User: The target is a polymerase nucleotidyl transferase domain-containing protein: MNIEELKPQIIERLKFLQPDKIILFGSYAYGTPTKESDIDLFLIKNSNIENIRELKVQAKLKLRDLISKYKIGFDILISSEDFVNSREDYFYKIDILQNGKVIYE

The starting antibody Fv, numbered sequentially along each chain, is: VH: QITLKESGPTLVKPTQTLTLTCTFSGFSLSKSDLQVSWIRQPPGKALEWLASIDWNDNKFNNPSLKSRLTVTKDTSKNQVVLTMTNMDPVDTATYYCARLLQDYRLYLKFDIWGQGTLVTVSS VL: DIQMTQSPSSLSTSVGDRVTITCRASQDIDDDLAWYQQKPGKAPKLLIYAADNLESGVASRFSGSGSGTDFTFTISSLQPEDVATYFCQQFFSSPWTFGQGTKLEIK

This is the structural model for those sequences.
């Protein structure tokens, strides 16, 4: 599977959430993906974040045709830029902010 | 040790304004993963979330009560204040403040609660 | 608003018994469900979050399961100190809503 061909399709389906950024992370961004690897996405959204769990479900529903067509999974996280920039965790500082690939902004 | 404690009047007359203060220690409302929330429990009934305030002064109110509620904070005193207008006997409840924490996986939890204060609204 | 309905409303059982309490959401809430214990005159205490994650410092006899609309809370072996009311609560959509509670007693 070619991630570069999939990126535009992901972006088109997720625009309805009006994200400020979409960041690709994990094996598809800077690792060696396998057949069992999920595509890891972090959406930056600075508004309407109080219902973030519902937004994640809606995002997965919009991606369901890609899941079926390519037999792949998506892991989706959504949070504000303020939350992400305030974190001291290795995950946020390194995996997301340093090594993550911004695919939409 | 993390604690929260509610303080304010225990008896309020109908139509009056209730002001409650939550004083907390062991954490600061200066981190983006924390909020302080107000939750009430009428005698024998379910808990009802009222309002929350975060580090950046963002305020969240239960839509059913939003015209009656004001939540503010004083970071230097580690205090969050709830103001609720036009009190009615149906508002008789134990009022709690609680810490709302968002963990690194973005799950939310009310992890630490105050002891609560009973507010009775009657003539 | 998402309604949370608990069953049963009360339960009386013996020390050492397995206790099961259910919570049903009026819509799919994924795994965004918490369980609390509340003793008379006391504040709620968080036991379980994200449906099946045990809060730090909580006894291992407590557990949770489920996703979507149907959730289960279990005490594997009832202890005398577990007499309390138990509530579920959802974090899927604001306003955050709670179940009406299940009162647990020892007979």
């Amino acid at each position: 599977m070619n991630i570069e061909e999939l990126k535009p399709q992901i972006i088109e389906r997720l625009k309805f959430l009006q994200p400020d950024k979409i960041i690709l992370f994990g094996s598809y961004a800077y690792g060696t993906p396998t057949k069992e690897s999920d595509i890891d996405l972090f959406l930056i959204k600075n508004s309407n974040i109080e219902n973030i769990r519902e937004l994640k479900v809606q995002a997965k529903l919009k991606l369901r045709d890609l899941i079926s067509k390519y037999k792949i999974g998506f892991d989706i996280l959504i949070s504000s830029e303020d939350f992400v920039n305030s974190r001291e965790d290795y995950f946020y500082k390194i995996d997301i902010l340093q090594n993550g690939k911004v695919i939409y902004e | 040790q993390i604690t929260l404690k509610e303080s304010g009047p225990t008896l309020v007359k109908p139509t009056q304004t209730l002001t409650l203060t939550c004083t907390f220690s062991g954490f600061s409302l200066s981190k983006s993963d924390l909020q302080v929330s107000w939750i009430r429990q009428p005698p024998g009934k379910a808990l009802e979330w009222l309002a929350s305030i975060d580090w950046n002064d963002n305020k969240f109110n239960n839509p059913s009560l939003k015209s009656r509620l004001t939540v503010t904070k004083d970071t230097s005193k580690n205090q969050v204040v709830l103001t609720m207008t036009n009190m009615d006997p149906v508002d008789t409840a134990t009022y709690y403040c609680a810490r709302l924490l968002q963990d690194y996986r973005l799950y939310l939890k009310f992890d630490i609660w105050g002891q609560g204060t009973l507010v009775t609204v009657s003539s | 608003d998402i309604q949370m309905t608990q069953s049963p409303s009360s339960l009386s059982t013996s020390v050492g018994d397995r206790v099961t309490i259910t919570c049903r959401a009026s819509q799919d809430i994924d795994d965004d469900l918490a369980w609390y214990q509340q003793k008379p005159g006391k504040a709620p205490k968080l036991l379980i979050y994200a449906a099946d994650n045990l809060e730090s410092g909580v006894a291992s006899r407590f557990s949770g399961s489920g996703s979507g609309t149907d959730f289960t809370f279990t005490i594997s072996s009832l202890q005398p100190e577990d007499v309390a009311t138990y509530f579920c609560q959802q974090f899927f959509s604001s306003p955050w809503t709670f179940g009406q509670g299940t009162k647990l007693e020892i007979k």

All structures and binding changes here are computed predictions, with no measurement to confirm them.

What does heavy-chain L106G + light-chain N53T do?

Reply: Predicted affinity decreases. Heavy-chain L106, in CDR-H3, nestles against target L77, S79 and F83, while light-chain N53 in CDR-L2 has no consistent partner. The mutant cannot be placed reliably on the target. Losing leucine's nonpolar bulk is a plausible cause, though the two changes are not separated.

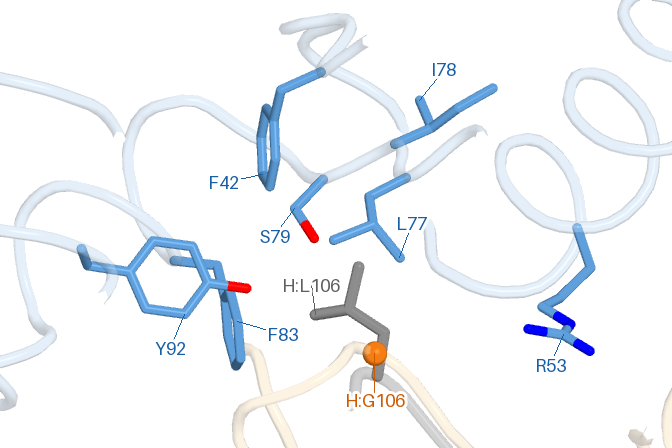
Heavy-chain L106G, with the old side chain gray, the new one orange and target residues, including L77, S79 and F83, blue. Each close-up shows one of several predicted models, with close polar atoms joined by dashes; the text counts only contacts that most of the models share.

User: What about heavy-chain R105D + light-chain D32W?

Reply: Predicted affinity decreases sharply. In the parent sequence, light-chain D32 in CDR-L1 forms a salt bridge with target R53, which heavy-chain R105 in CDR-H3 only grazes. Tryptophan cannot keep that bridge, and the heavy-chain change reverses a charge. Either could matter, and the mutant's binding geometry is uncertain.

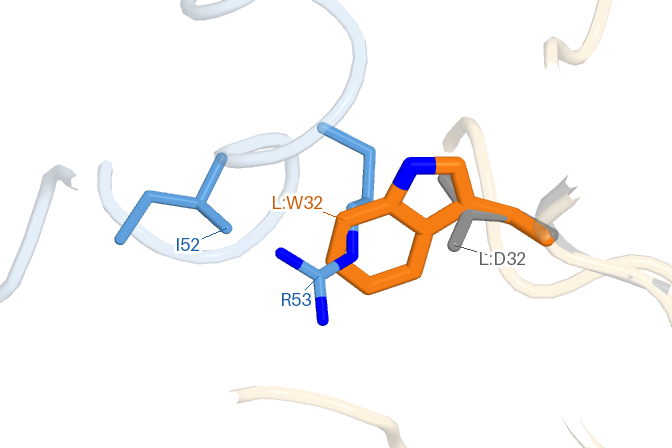
Light-chain D32W overlaid on the parent's pose, beside target I52 and R53.

User: And heavy-chain W55Y+N56K?

Reply: Predicted affinity increases greatly, and this mutant becomes the parent sequence. Both CDR-H2 positions face target D82, which W55 leans against and N56 hardly reaches. Y55 keeps the packing and adds a hydrogen bond, while K56 forms a salt bridge. A donor and a positive charge probably suit this carboxylate, though their shares are unknown. Elsewhere, light-chain S94 gains a hydrogen bond to target E50, and heavy-chain S32 loses one to target S86.

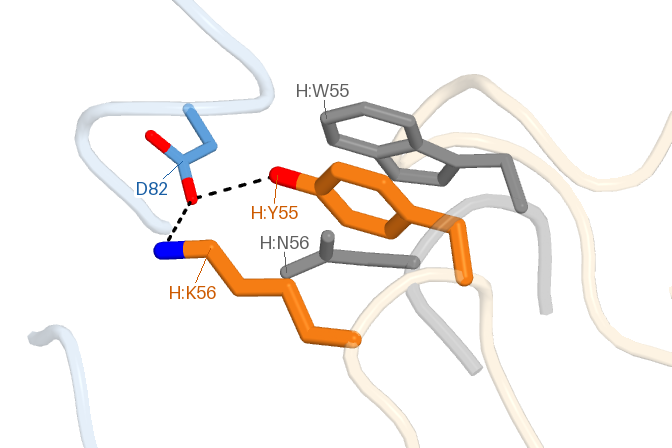
Heavy-chain W55Y+N56K beside target D82.

User: How does heavy-chain F60Y+Y104K fare?

Reply: Predicted affinity is essentially unchanged, so the parent sequence stays. Either ring at CDR-H2 position 60 rests against target E50. In CDR-H3, K104 keeps tyrosine's contact with target D89 and its backbone hydrogen bond to target Y92, a bond that needs no particular side chain.

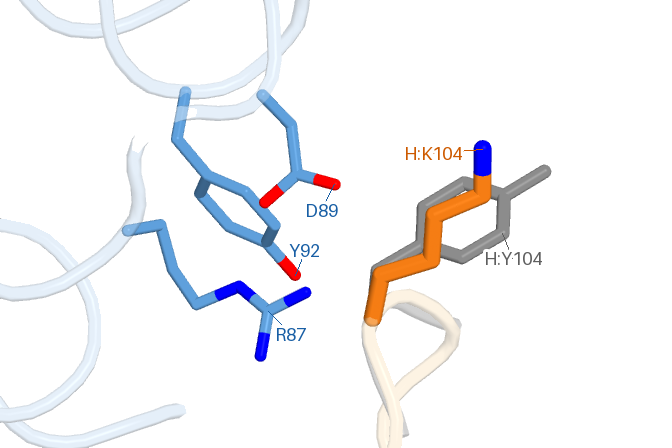
Heavy-chain Y104K with target R87, D89 and Y92.

User: What happens with heavy-chain S32P+F60Y?

Reply: Predicted affinity increases, and both changes carry forward. In CDR-H1, S32 touches target D82 and F83 and hydrogen-bonds to the F83 backbone. Proline gives up that bond but extends the packing to target S86, while heavy-chain Y60 still meets target E50. Proline's rigid ring may fit this helix well, but neither change is tested alone.

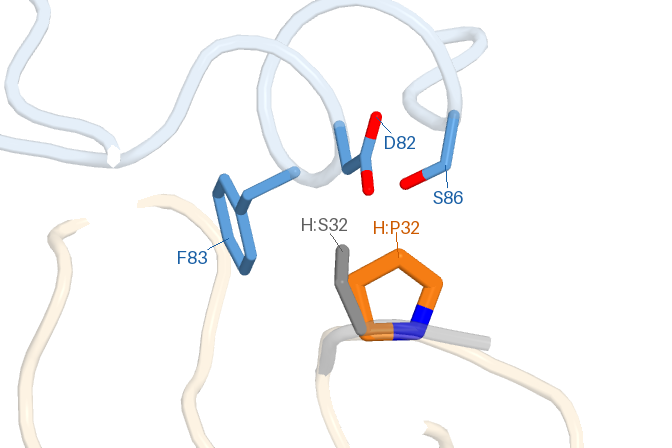
Heavy-chain S32P with target D82, F83 and S86.

User: What about heavy-chain L106K+Y107W?

Reply: There is a large decrease in predicted affinity. In the parent's CDR-H3, L106 covers target L77, S79 and F83, and Y107 lies against target R53. No dependable pose emerges for the mutant. Burying lysine's charge in a mostly nonpolar patch is probably costly, and the larger tryptophan may contribute.

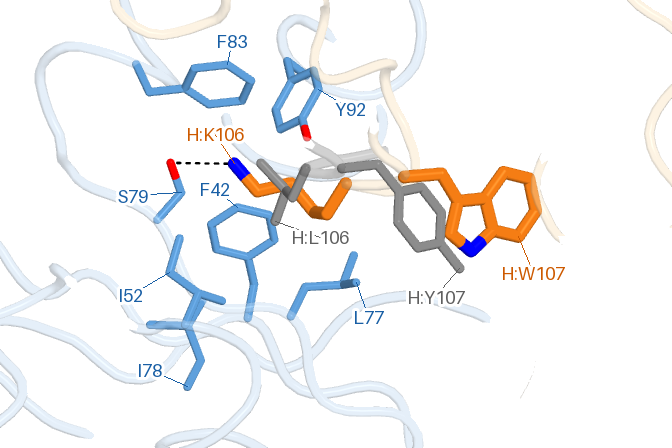
Heavy-chain L106K+Y107W with nearby target residues, including L77, S79 and F83.

User: And heavy-chain Y107W + light-chain S93K?

Reply: This pair decreases predicted affinity. Tryptophan keeps tyrosine's contact with target R53, while light-chain K93 in CDR-L3 replaces serine's hydrogen bond to target E54 with a salt bridge. These contacts look reasonable and do not explain the loss.

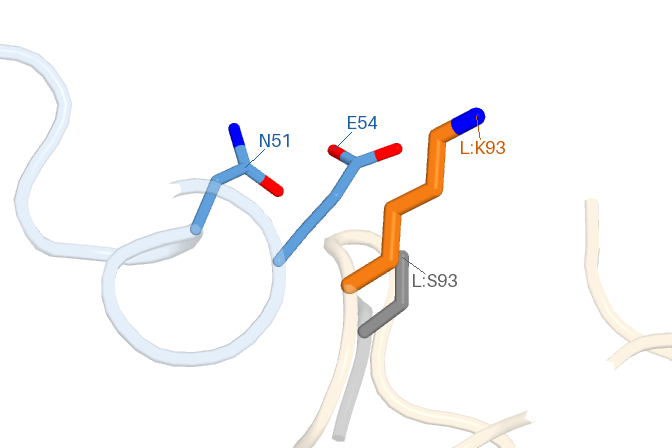
Light-chain S93K with target N51 and E54.

User: What does heavy-chain L106I do alone?

Reply: Predicted affinity decreases. Isoleucine keeps target L77 but trades S79 and F83 for F42 and I52, and heavy-chain Y107 gains a hydrogen bond to target R53. Since the two isomers are similarly nonpolar, shape seems to matter: branching next to the backbone may fit this patch less well.

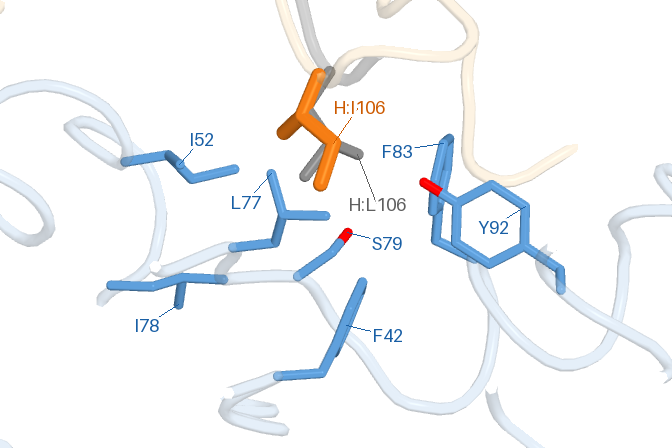
Heavy-chain L106I among target residues including F42, I52, L77, S79 and F83.

User: How about heavy-chain Y107Q?

Reply: It decreases predicted affinity. Tyrosine lies against target R53, whereas glutamine finds no lasting partner. Light-chain S94 also loses its hydrogen bond and packing with target E50, so the cost may extend beyond the missing ring.

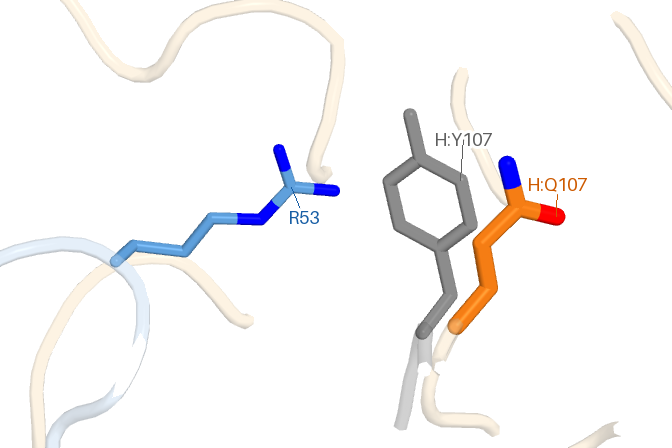
Heavy-chain Y107Q beside target R53.

User: What comes of heavy-chain Q102Y+Y107E?

Reply: Predicted affinity decreases. In CDR-H3, Y102 touches target F83 as glutamine does, and E107 replaces ring packing with a salt bridge to target R53. Heavy-chain Y104 gains contact with target F91, and heavy-chain R105 with target D75 and L77. However, light-chain S94 again loses target E50. That loss, or a poor fit at heavy-chain 102, may outweigh the gains.

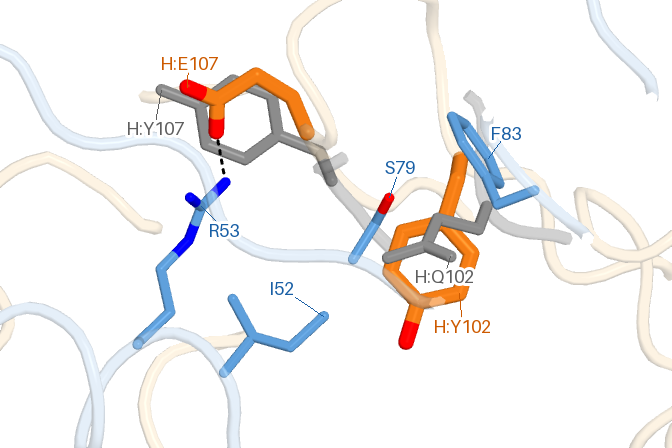
Heavy-chain Q102Y+Y107E with target I52, R53, S79 and F83.

User: And heavy-chain L34V?

Reply: Predicted affinity increases, making this the parent sequence. Neither residue at this CDR-H1 position keeps contact with the target, so the effect is presumably indirect, perhaps through how the loops settle around a smaller side chain. Heavy-chain Y104 now meets target F91, light-chain D30 forms a salt bridge with target K60, and light-chain F91 makes a backbone hydrogen bond to target R53. In exchange, R53 loses packing from heavy-chain Y107 and light-chain D32 and F92.

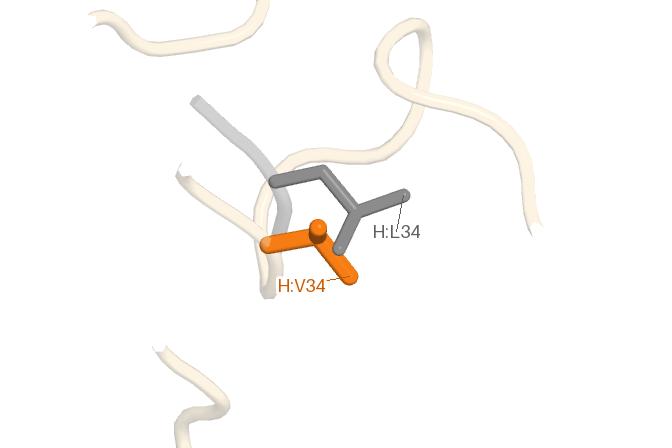
Heavy-chain L34V, with no target residue close enough to be drawn.

User: What does light-chain F92Y do?

Reply: The change decreases predicted affinity. In CDR-L3, F92 only brushes target R53 and V57. Tyrosine sits more closely against R53, as does light-chain D32, but light-chain D30 loses its bridge to target K60 and heavy-chain Y60 leaves target N48. Closer packing here may come at the expense of other sites.

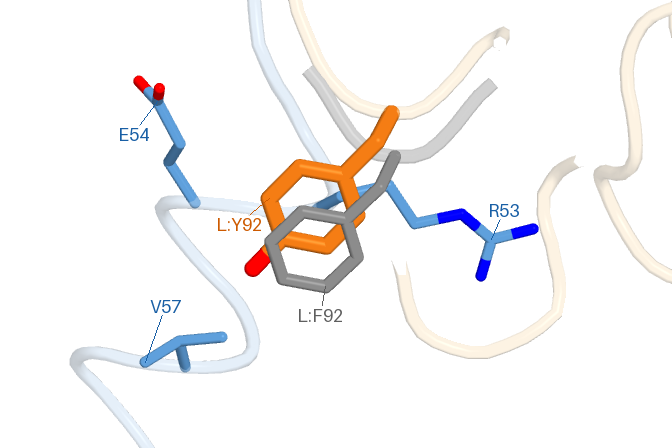
Light-chain F92Y with target R53, E54 and V57.

User: What about heavy-chain Q102L+L106V?

Reply: Predicted affinity decreases steeply. L102 keeps target F83 and adds I49. V106 retains target S79 and gains a backbone hydrogen bond to R53, but no longer reaches L77 or F83. Light-chain F91 and S94 also lose their hydrogen bonds to the target. Valine may be too short for the patch, though either change could be responsible.

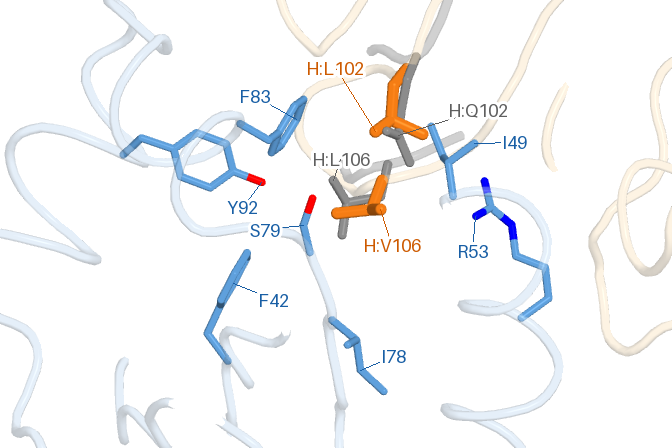
Heavy-chain Q102L+L106V with target residues including I49, R53, S79 and F83.

User: How does heavy-chain Q102I fare?

Reply: It greatly decreases predicted affinity. Both side chains touch target F83, so the local contact does not explain it. Packing returns around target R53, while target N48, F91 and K60 lose their respective partners, heavy-chain Y60, heavy-chain Y104 and light-chain D30. The branched side chain may shift CDR-H3 and undo much of the arrangement seen with heavy-chain V34.

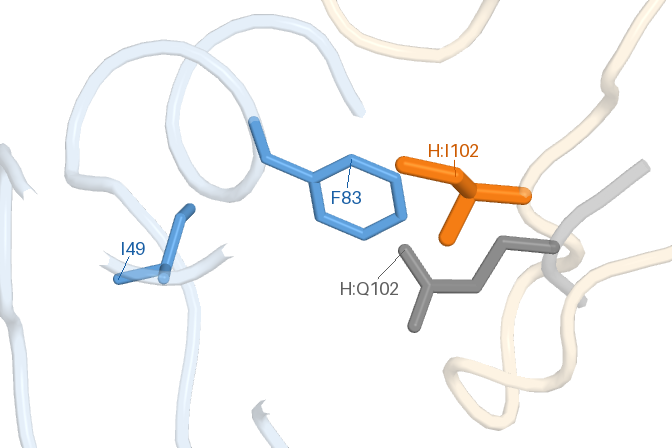
Heavy-chain Q102I with target I49 and F83.

User: And heavy-chain Y104I+L106Y?

Reply: Predicted affinity decreases by a wide margin. I104 only skims the target, losing tyrosine's contact with target F91 and the backbone hydrogen bond to Y92. Heavy-chain Y106 keeps target L77 and F83, swaps S79 for F42 and hydrogen-bonds to Y92. Light-chain D30 switches from target K60 to R53, joined by light-chain D31. The bulkier ring may displace the loop, but its effect cannot be separated from that of Y104I.

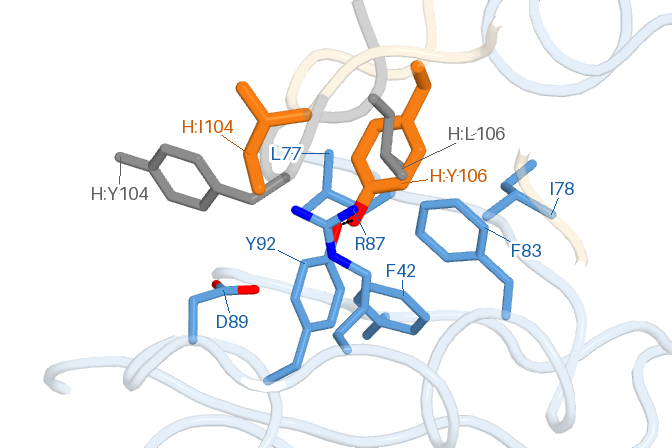
Heavy-chain Y104I+L106Y with target residues including F42, L77, F83 and Y92.

User: What happens with heavy-chain P32V+Q102Y?

Reply: A large decrease in predicted affinity follows. Valine touches target D82, F83 and S86 as proline does, and tyrosine keeps glutamine's contact with F83. The losses lie elsewhere: heavy-chain Y55 and Y60 lose packing with target D82 and N48, and light-chain F91 loses its hydrogen bond to target R53. Light-chain D32 and F92 move against R53, suggesting that one or both changes reseat the antibody.

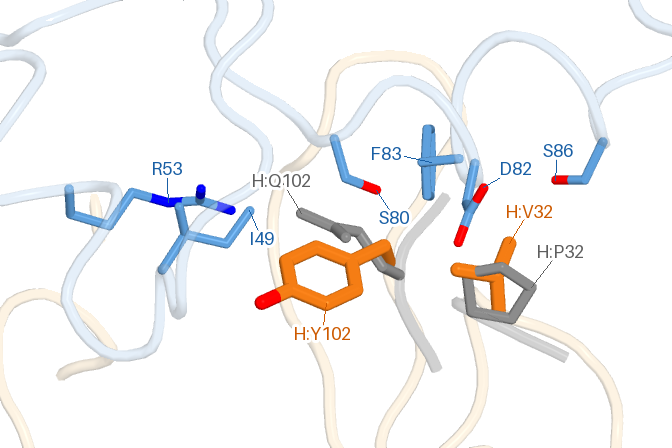
Heavy-chain P32V+Q102Y with target residues including D82, F83 and S86.

User: Which design ranks highest overall?

Reply: The mutant carrying heavy-chain S32P+L34V+W55Y+N56K+F60Y, whose interface is confidently modelled and whose predicted affinity is far above that of the start. Its sequence is: VH: QITLKESGPTLVKPTQTLTLTCTFSGFSLSKPDVQVSWIRQPPGKALEWLASIDYKDNKYNNPSLKSRLTVTKDTSKNQVVLTMTNMDPVDTATYYCARLLQDYRLYLKFDIWGQGTLVTVSS VL: DIQMTQSPSSLSTSVGDRVTITCRASQDIDDDLAWYQQKPGKAPKLLIYAADNLESGVASRFSGSGSGTDFTFTISSLQPEDVATYFCQQFFSSPWTFGQGTKLEIK

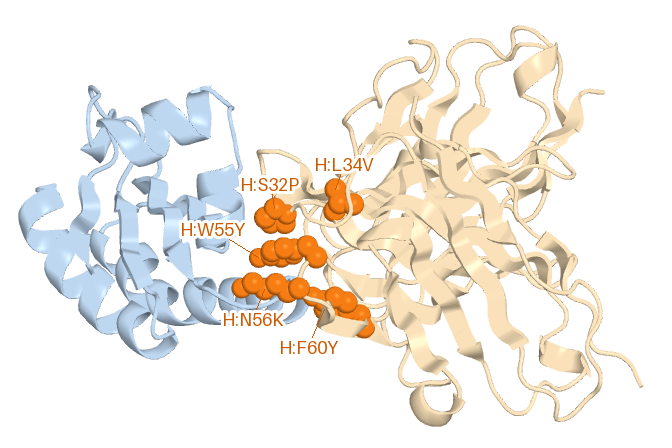
The whole final complex, with the target pale blue, the antibody pale orange and side chains that differ from the start as orange spheres.

User: What does this target want from a binder?

Reply: The predictions favor a closely fitted nonpolar center surrounded by complementary charges. At the center, target L77, S79 and F83 prefer leucine at heavy-chain 106, and F83 also meets heavy-chain P32, D33 and Q102. Target D82 favors a hydrogen-bond donor with a positive charge, supplied by heavy-chain Y55 and K56.

Around these, acidic heavy-chain D33, light-chain D30 and light-chain D32 pair with target R87, K60 and R53 respectively, and basic heavy-chain R105 pairs with target D75. Heavy-chain L108 and light-chain W96 give target R53 nonpolar support, heavy-chain Y60 and light-chain S94 meet target E50, and heavy-chain Y104 engages target F91 and Y92. Away from direct contact, valine is favored over leucine at heavy-chain 34.

The predictions argue against replacing heavy-chain Q102, L106 or Y107, since every mutant that does so ranks below its parent, and against tyrosine at light-chain 92. They also disfavor adding a contact at the expense of the wider interface: extra packing or salt bridges at target R53 repeatedly accompany losses elsewhere and lower predicted affinity.